Researcher: The target is a LAGLIDADG homing endonuclease from Rotaria sp. Silwood2, possibly just one domain of it.

Target sequence: MNIRQRYPLFNEQKVGANIIKELFKLTDDDFKQANPKHNGVIGFESWYIDFNGNLQCITRDVELFIYLRDVKHIPIMLLDTKIMVVLPKHLPPQCSVIIKGVPNTFSIDDVKNEITNKYKSMYSIGELVGTNNGRTRYLRLDLTDTNEYKQLLNSGIICIEGQCLHVF

Starting minibinder: GKKSLKEILKEIKEKIKKELALLKSKGYRPLGMFDKNKPFYEYAFVNADNPESIKSAEDSYDDEEYDINLRIAVLYRQLDRVERRLQ

This is the structural model for those sequences.
């Protein structure tokens, strides 16, 4: 008999609130030290307990997002529960740009390596579904730094392997 | 006659609105409505000892649905630019 009782991580609204409260109690001072120009109270815009008992949290605070994406900043235990953060596969679409017409001869790994060197806040890059016409495809690029994102959109161009491609 | 800049921009605006309506009919989530100025970042906090919770959080991401929402966000960005130029 090795089927085991699982406690959902968060099975009540009150438990979720207490987890969040403890998280910020443990991390607030270190966060402020890492982000000295950050204004205001640290917190999630909203949160809820899903049907699997996972605590889903939403924030508009990019500095908080970057801080909590680093596993060393996450307490191992909250309210006597081992916790893990599952990061989104993609950033919100407002942090993403589309690179038009990337030649299929540019492998995604080579493109990723070049972009990571040029844009420190690169979060992910991938092919946009349904855009491959046999010669080119569009790529989605996610950036966590608003300044890099705005500069790229304002220029409207990214150069990859010596070829300048439109960004929108 | 030659079309004015305003006429061209209005045509572009209508094209963007038509594409938005099409994409919204395919997979736009009401809870996924986007604030053009302030993106929402999401986390899932899971019980590290519960592999089903980890898997469920990872499997919730659908690339095709995400790409539709990205195209919607891009169209809103383009619409905003066109509308500012029409002022």
């Amino acid at each position: 008999m090795n089927i085991r009782q699982r406690y959902p991580l968060f099975n009540e609204q009150k438990v979720g609130a207490n987890i969040i409260k403890e998280l910020f109690k443990l991390t607030d001072d270190d966060f402020k030290q890492a982000n000295p120009k950050h204004n205001g109270v640290i917190g999630f815009e909203s949160w809820y307990i899903d049907f699997n008992g996972n605590l889903q949290c939403i924030t508009r605070d990019v500095e908080l997002f970057i801080y909590l994406r680093d596993v060393k900043h996450i307490p191992i235990m909250l309210l006597d529960t081992k916790i893990m953060v599952v990061l989104p596969k993609h950033l919100p679409p407002q942090c993403s740009v589309i690179i038009k017409g990337v030649p299929n001869t540019f492998s995604i790994d080579d493109v990723k390596n070049e972009i990571t060197n040029k844009y420190k806040s690169m979060y992910s890059i991938g092919e946009l579904v349904g855009t491959n016409n046999g010669r080119t495809r569009y790529l989605r690029l996610d950036l966590t730094d608003t300044n890099e994102y705005k500069q790229l959109l304002n220029s409207g161009i990214i150069c990859i392997e010596g070829q300048c491609l439109h960004v929108f | 006659g030659k079309k004015s800049l305003k006429e061209i921009l209005k045509e572009i605006k209508e094209k963007i609105k038509k594409e938005l309506a099409l994409l919204k009919s395919k997979g736009y989530r009401p809870l996924g409505m986007f604030d053009k100025n302030k993106p929402f970042y999401e986390y899932a906090f899971v019980n590290a000892d519960n592999p089903e919770s980890i898997k469920s959080a990872e499997d919730s991401y659908d690339d095709e649905e995400y790409d539709i929402n990205l195209r919607i966000a891009v169209l809103y960005r383009q619409l905003d630019r066109v509308e500012r130029r029409l002022q």

Modeller: All structures and outcomes here are computed rather than measured, with each effect inferred by comparing predicted interfaces.

Researcher: Binder F40, in a loop, rests against target I58 and R60. Would I regret ordering F to L at position 40?

Modeller: No, predicted binding improves greatly, making this the best design so far. Leucine keeps both partners, while binder Y61 and R77 gain hydrogen bonds to the target backbone and Y66 loses one. A smaller side chain may let the binder settle better, though the local contacts don't explain the gain.

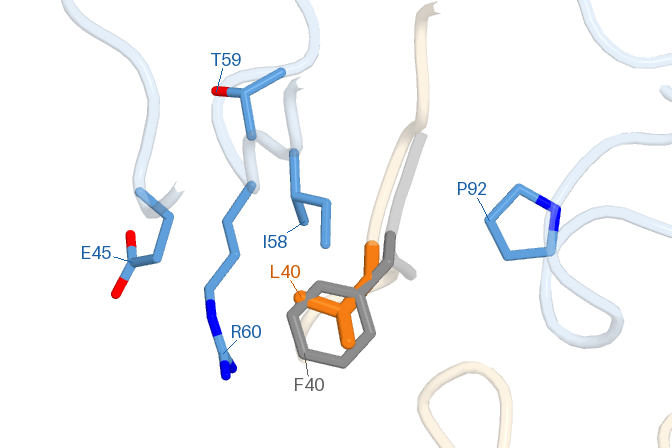
F to L at position 40 beside target I58 and R60, with the old side chain gray, the new one orange and target residues blue. These views use one predicted model apiece and draw its polar contacts as dashes; the text goes by what most predictions agree on, which may be fewer bonds.

Researcher: Binder Y66, in the third helix, touches target H90. What is your verdict on Y to W at position 66?

Modeller: Unfavourable; predicted binding goes down. Tryptophan adds contact with target L91 and a backbone hydrogen bond to R140, but binder Y43 and Y61 lose hydrogen bonds. The larger ring may disturb the fit elsewhere.

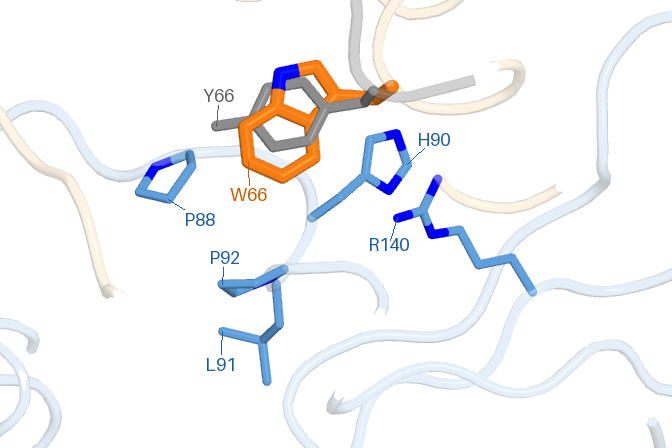
Y to W at position 66, with target H90, L91 and R140.

Researcher: What would you anticipate from D to A at position 35, E to Q at 42 and R to H at 81? Binder D35 grazes target R60 and Q94, E42 skims the area around I58, and R81 has no lasting contact.

Modeller: A predicted decline. Binder Q42 hydrogen-bonds to target Q56 and touches I58, while A35 and H81 hold nothing steadily. Binder R77 trades its bond to target P93 for one to Y149. No single edit can be blamed.

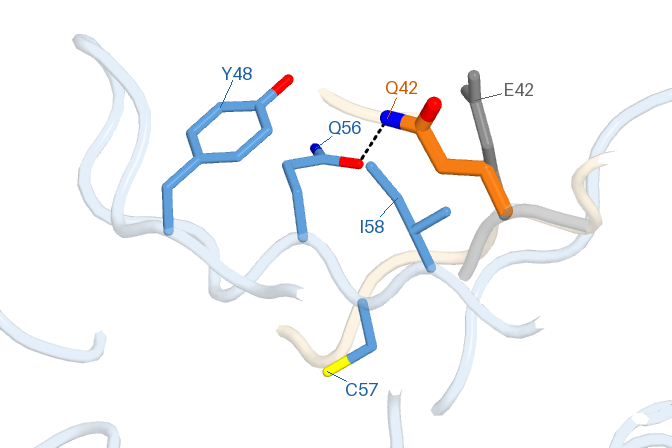
E to Q at position 42, with target Q56 and I58.

Researcher: Take D to Y at position 35, V to I at 46 and S to A at 56. Besides the marginal D35, that changes strand residue V46, against target N54, M84 and V86, and helical S56, which touches target N52 and hydrogen-bonds to N54. Is the association less stable?

Modeller: Yes, much less in the prediction. Binder Y35 only brushes the target, I46 keeps valine's contacts, and A56 loses the hydrogen bond. Binder Y61 and R77 each lose a bond too. Crowding by isoleucine is possible, but the edits can't be separated.

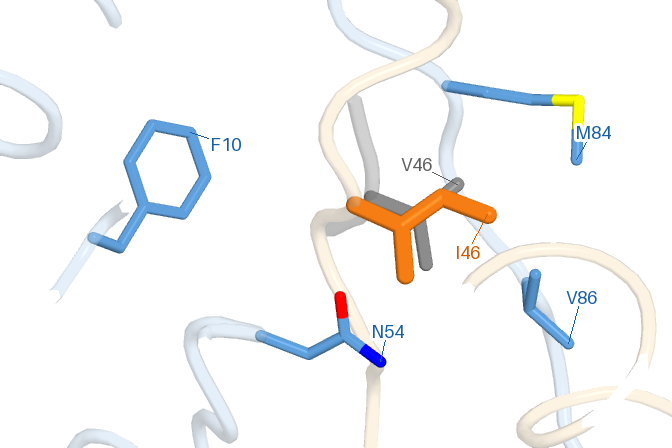
V to I at position 46, with target N54, M84 and V86.

Researcher: Binder Y43 reaches from the strand to target F44, C57, F65, L68, V85 and L87, and hydrogen-bonds to the L64 and F65 backbone. Does binding rise after Y to H at position 43?

Modeller: No, it is predicted to fall. Histidine loses packing with target F44, C57 and L87, plus the L64 bond. A smaller, more polar ring probably fills this greasy pocket poorly.

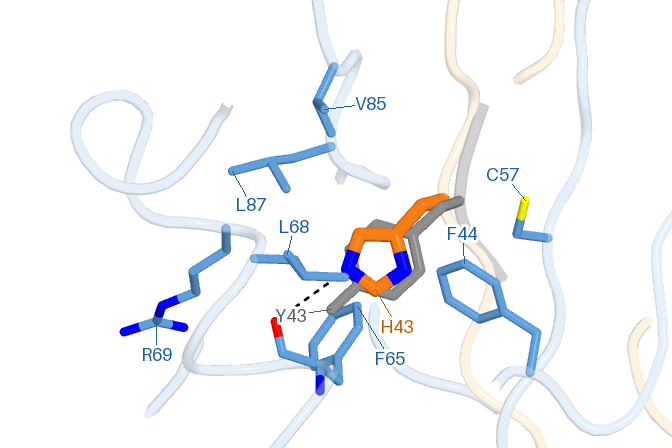
Y to H at position 43, with target F44, F65, L68 and L87.

Researcher: Binder E42 only skims target C57, I58, F65 and P88. Stronger or weaker with E to L at position 42?

Modeller: Neither; predicted binding is about equal, so glutamate stays. Leucine leans on target I58, apparently too peripheral a contact to matter.

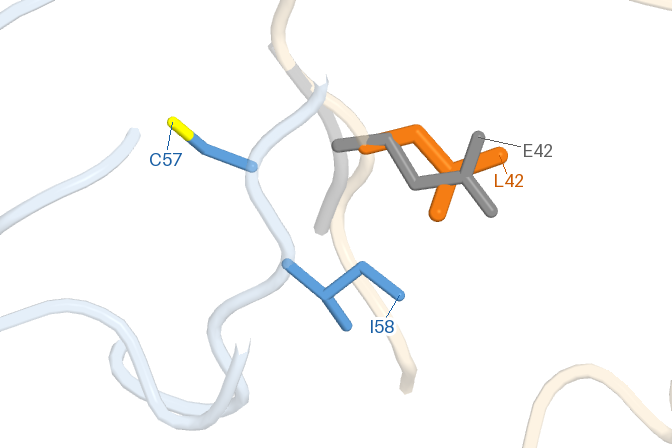
E to L at position 42, with target C57 and I58.

Researcher: Binder R77, in the third helix, hydrogen-bonds to the backbone of target P93, S96 and F168 and touches L153. Would I regret R to Q at position 77?

Modeller: Probably; predicted binding gets far worse. Glutamine merely grazes target Y149 and F168. It likely lacks the reach and multiple donors that let arginine bridge several backbone carbonyls.

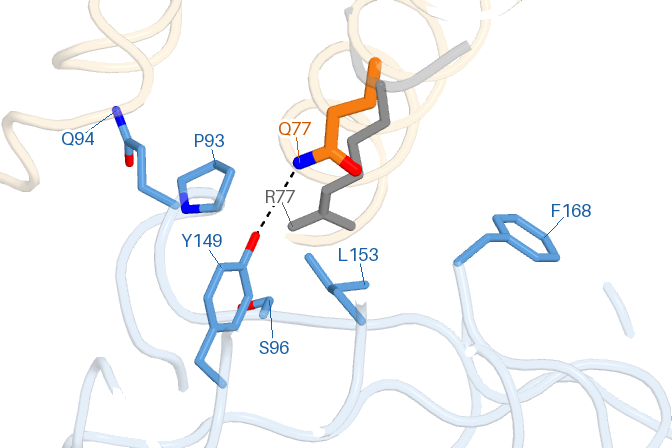
R to Q at position 77, with target P93, S96 and F168.

Researcher: What about K to N at position 38, Y to L at 41 and S to A at 56? Binder K38 touches target R60, Y41 covers T59, R60, V62, F65, P92 and C95, and S56 bonds to N54. Your verdict?

Modeller: Neutral; predicted binding is flat, and none is kept. Binder N38 adds a backbone bond to target R60, L41 keeps most of the packing, and A56 again loses its bond. Effects may cancel, but alanine 56 alone seems unlikely to explain the earlier large drop.

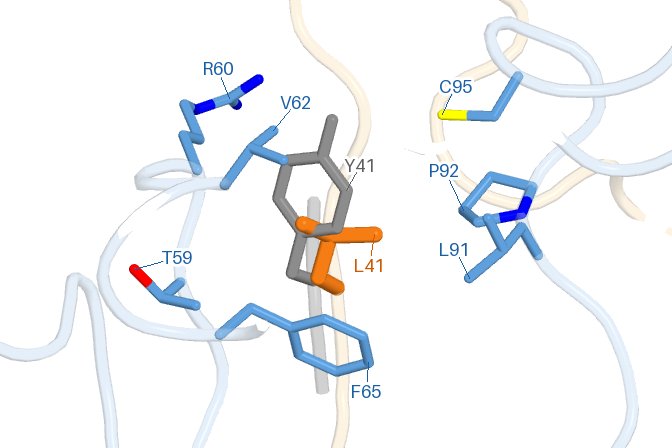
Y to L at position 41, with target T59, V62, F65 and P92.

Researcher: Binder Y61, in a loop, lies on target V86, L87 and P88 and hydrogen-bonds to the V86 backbone. What do you expect from Y to F at position 61?

Modeller: A predicted improvement, and it becomes the best design so far. Phenylalanine keeps the packing without the bond. Binder S60 now bonds to target Q56, and Y66 meets P88 and L91. Shedding the hydroxyl may let the ring and its neighbours sit more comfortably.

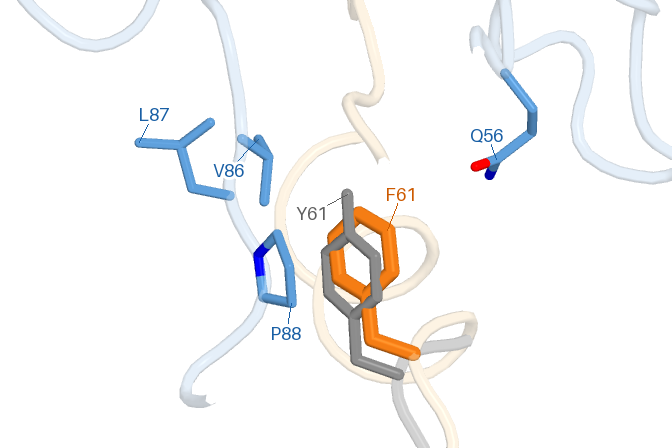
Y to F at position 61, with target V86, L87 and P88.

Researcher: Do Y to F at position 41, N to S at 47 and F to Y at 61 destabilise the association? Binder Y41 covers the patch around target F65, N47 brushes L9 and K82, and F61 lies along V86 to P88.

Modeller: Yes, it is modelled as less stable. Binder F41 trades packing on target T59 and R60 for L91, and S47 touches L9. Y61 regains its bond, but the contacts just gained by binder S60 and Y66 vanish. Reversing the previous edit probably contributes.

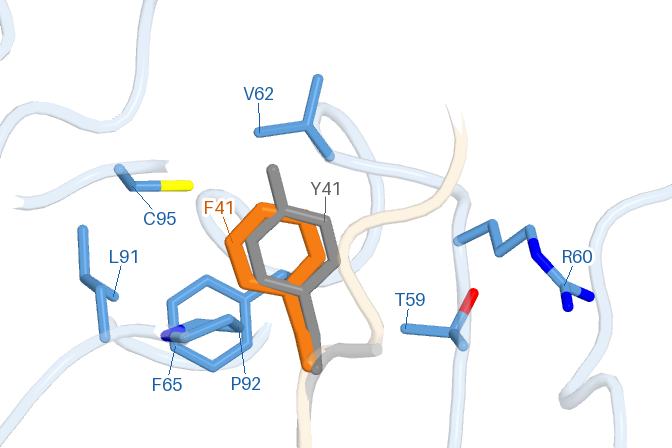
Y to F at position 41, with target V62, F65, L91 and P92.

Researcher: Binder A57, in the second helix, sits against target V86. Does binding rise with A to T at position 57?

Modeller: No, predicted binding falls. Threonine bonds to target N54, but binder S56 loses its hold on N52 and N54, and S60 its bond to Q56. The branched side chain may nudge the helix out of place.

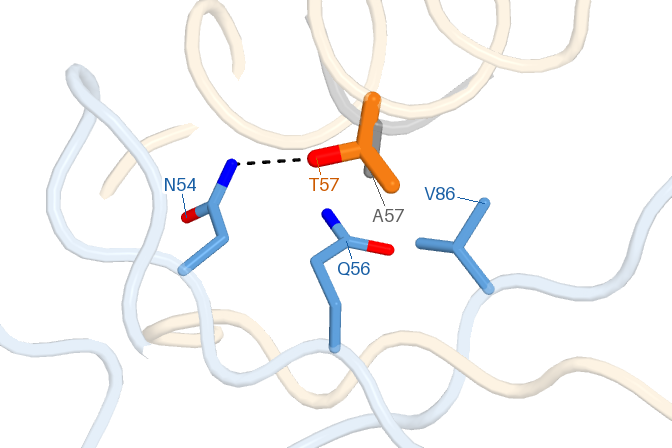
A to T at position 57, with target N54, Q56 and V86.

Researcher: Binder Y41 spans that patch around target F65 and pairs its backbone with T59. Stronger or weaker with Y to M at position 41?

Modeller: About equal in the prediction, so tyrosine stays. Methionine keeps the pairing and touches target T59, V62, F65 and P92. Hydrophobic coverage seems sufficient without a ring.

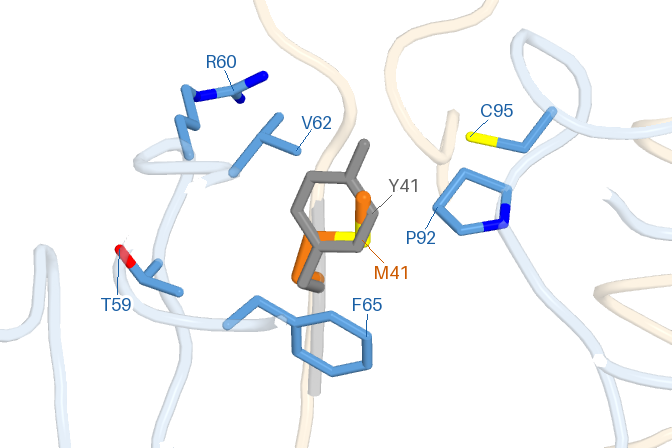
Y to M at position 41, with target T59, V62, F65 and P92.

Researcher: Binder E58, in the second helix, grazes target V86. Would I regret E to R at position 58?

Modeller: Not really; predicted binding is unchanged, and the edit isn't kept. Arginine makes equally little contact, so the reversed charge presumably finds no partner.

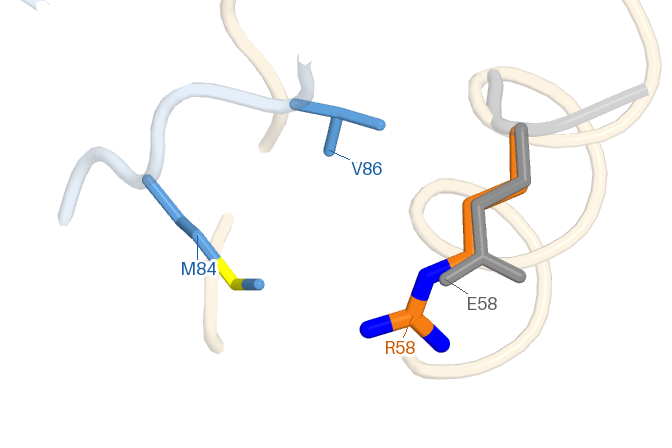
E to R at position 58, with target M84 and V86.

Researcher: Your verdict on L to M at position 40, F to M at 61 and D to Y at 63? Binder L40 touches target I58 and R60, F61 covers V86 to P88, and D63 forms a salt bridge with K89.

Modeller: Very unfavourable; predicted binding drops sharply. Binder M40 keeps its partners, M61 retains only target P88, and Y63 swaps the salt bridge for contact with H90. Lost ring packing is a plausible cause, though not isolated.

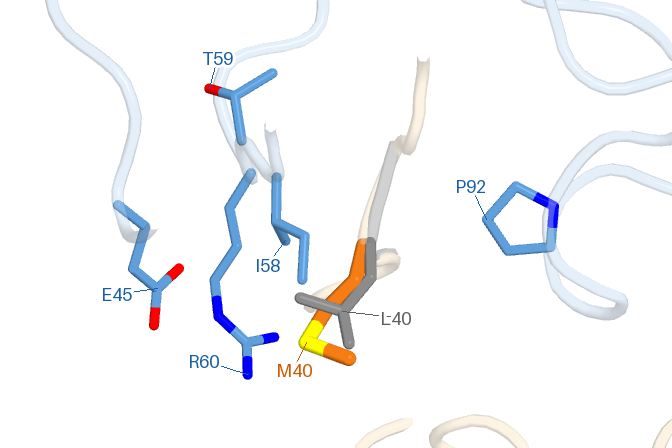
L to M at position 40, with target I58 and R60.

Researcher: What would you anticipate from G to Y at position 32, Y to F at 43 and A to K at 48? Binder G32 brushes target Q94, Y43 fills the greasy pocket, and A48 touches K82, I83 and M84.

Modeller: A predicted improvement, so all three enter the best design so far. Binder F43 and K48 keep the old contacts, Y32 lies on target P93 and Q94, and the backbones of binder L31 and D35 bond to Q94. A better-anchored loop may help, but the credit can't be divided.

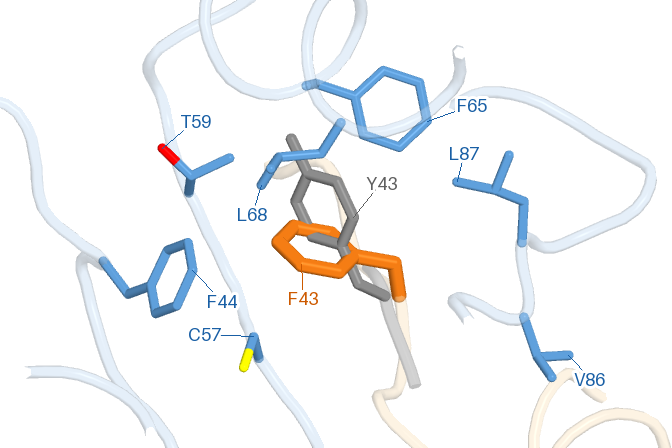
Y to F at position 43, with target F44, F65, L68 and L87.

Researcher: Consider N to L at position 47, A to L at 57 and L to W at 70. Binder N47 touches target L9 and T81, A57 meets V86, and L70 rests on S96, I98 and R140. Is the association less stable?

Modeller: Yes, the predicted loss is large. No reliable binding arrangement emerges, so new contacts can't be read. Extra bulk at 57 or 70 might keep the helices from seating.

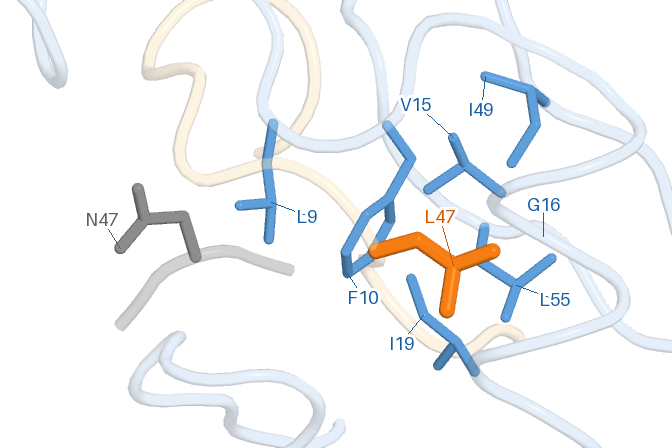
N to L at position 47, overlaid on the earlier design's pose, with target L9 and F10.

Researcher: Binder R77 bonds to the backbone of target P93 and S96 and touches L153. Does R to Y at position 77 raise binding?

Modeller: No, predicted binding falls steeply. Tyrosine rests on target F168 but makes neither bond. As with glutamine, losing arginine's hold on the backbone is the likely reason.

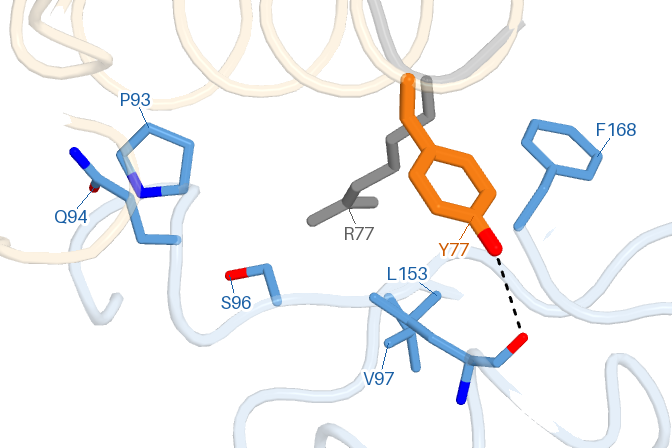
R to Y at position 77, with target P93, S96 and F168.

Researcher: Binder D63, early in the third helix, has that salt bridge to target K89. Stronger or weaker with D to P at position 63?

Modeller: Neither; predicted binding is similar, so aspartate stays. Proline barely reaches target K89 and H90, while binder Y66 gains contacts and Y32 loses some. The salt bridge looks dispensable.

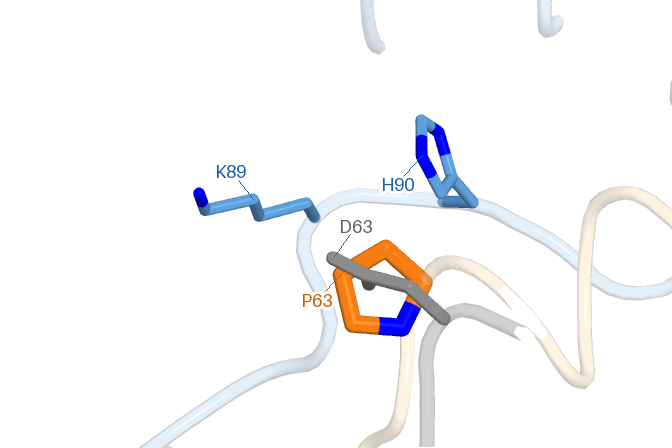
D to P at position 63, with target K89 and H90.

Researcher: Which mutant is best overall?

Modeller: The one with Y32, L40, F43, K48 and F61. It has a confidently modelled interface and is predicted to bind far better than the start.

Final sequence: GKKSLKEILKEIKEKIKKELALLKSKGYRPLYMFDKNKPLYEFAFVNKDNPESIKSAEDSFDDEEYDINLRIAVLYRQLDRVERRLQ

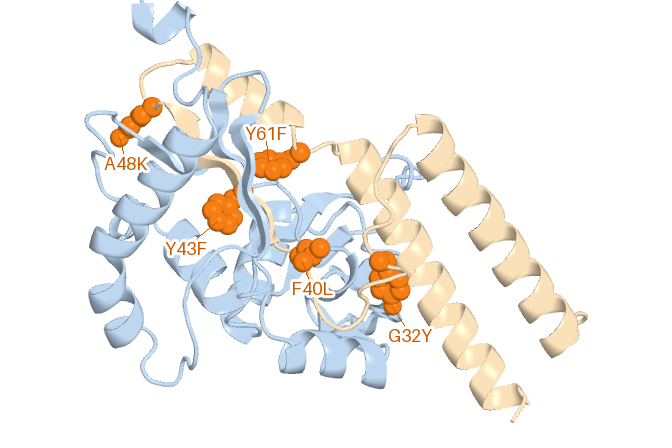
The final complex, with the target pale blue, the binder pale orange and side chains that differ from the start as orange spheres.

Researcher: What does this target want from a binder?

Modeller: The predictions favour a binder segment, positions 41 to 48, that pairs its backbone with target L55, C57 and T59 on one side and K82, M84 and V86 on the other. It carries a hydrophobic side chain at 41 and a large, mostly nonpolar ring at 43. Binder F45 also packs extensively, though it was never varied.

Around that, they favour leucine over phenylalanine at binder position 40, phenylalanine over tyrosine at 61, and arginine at 77 to grip the target backbone. Positions 58 and 63 look tolerant, and 42 accepts leucine. They argue against replacing R77, histidine at 43, tryptophan at 66 and enlarging A57. An added hydrogen bond or contact often fails to help when others are lost nearby.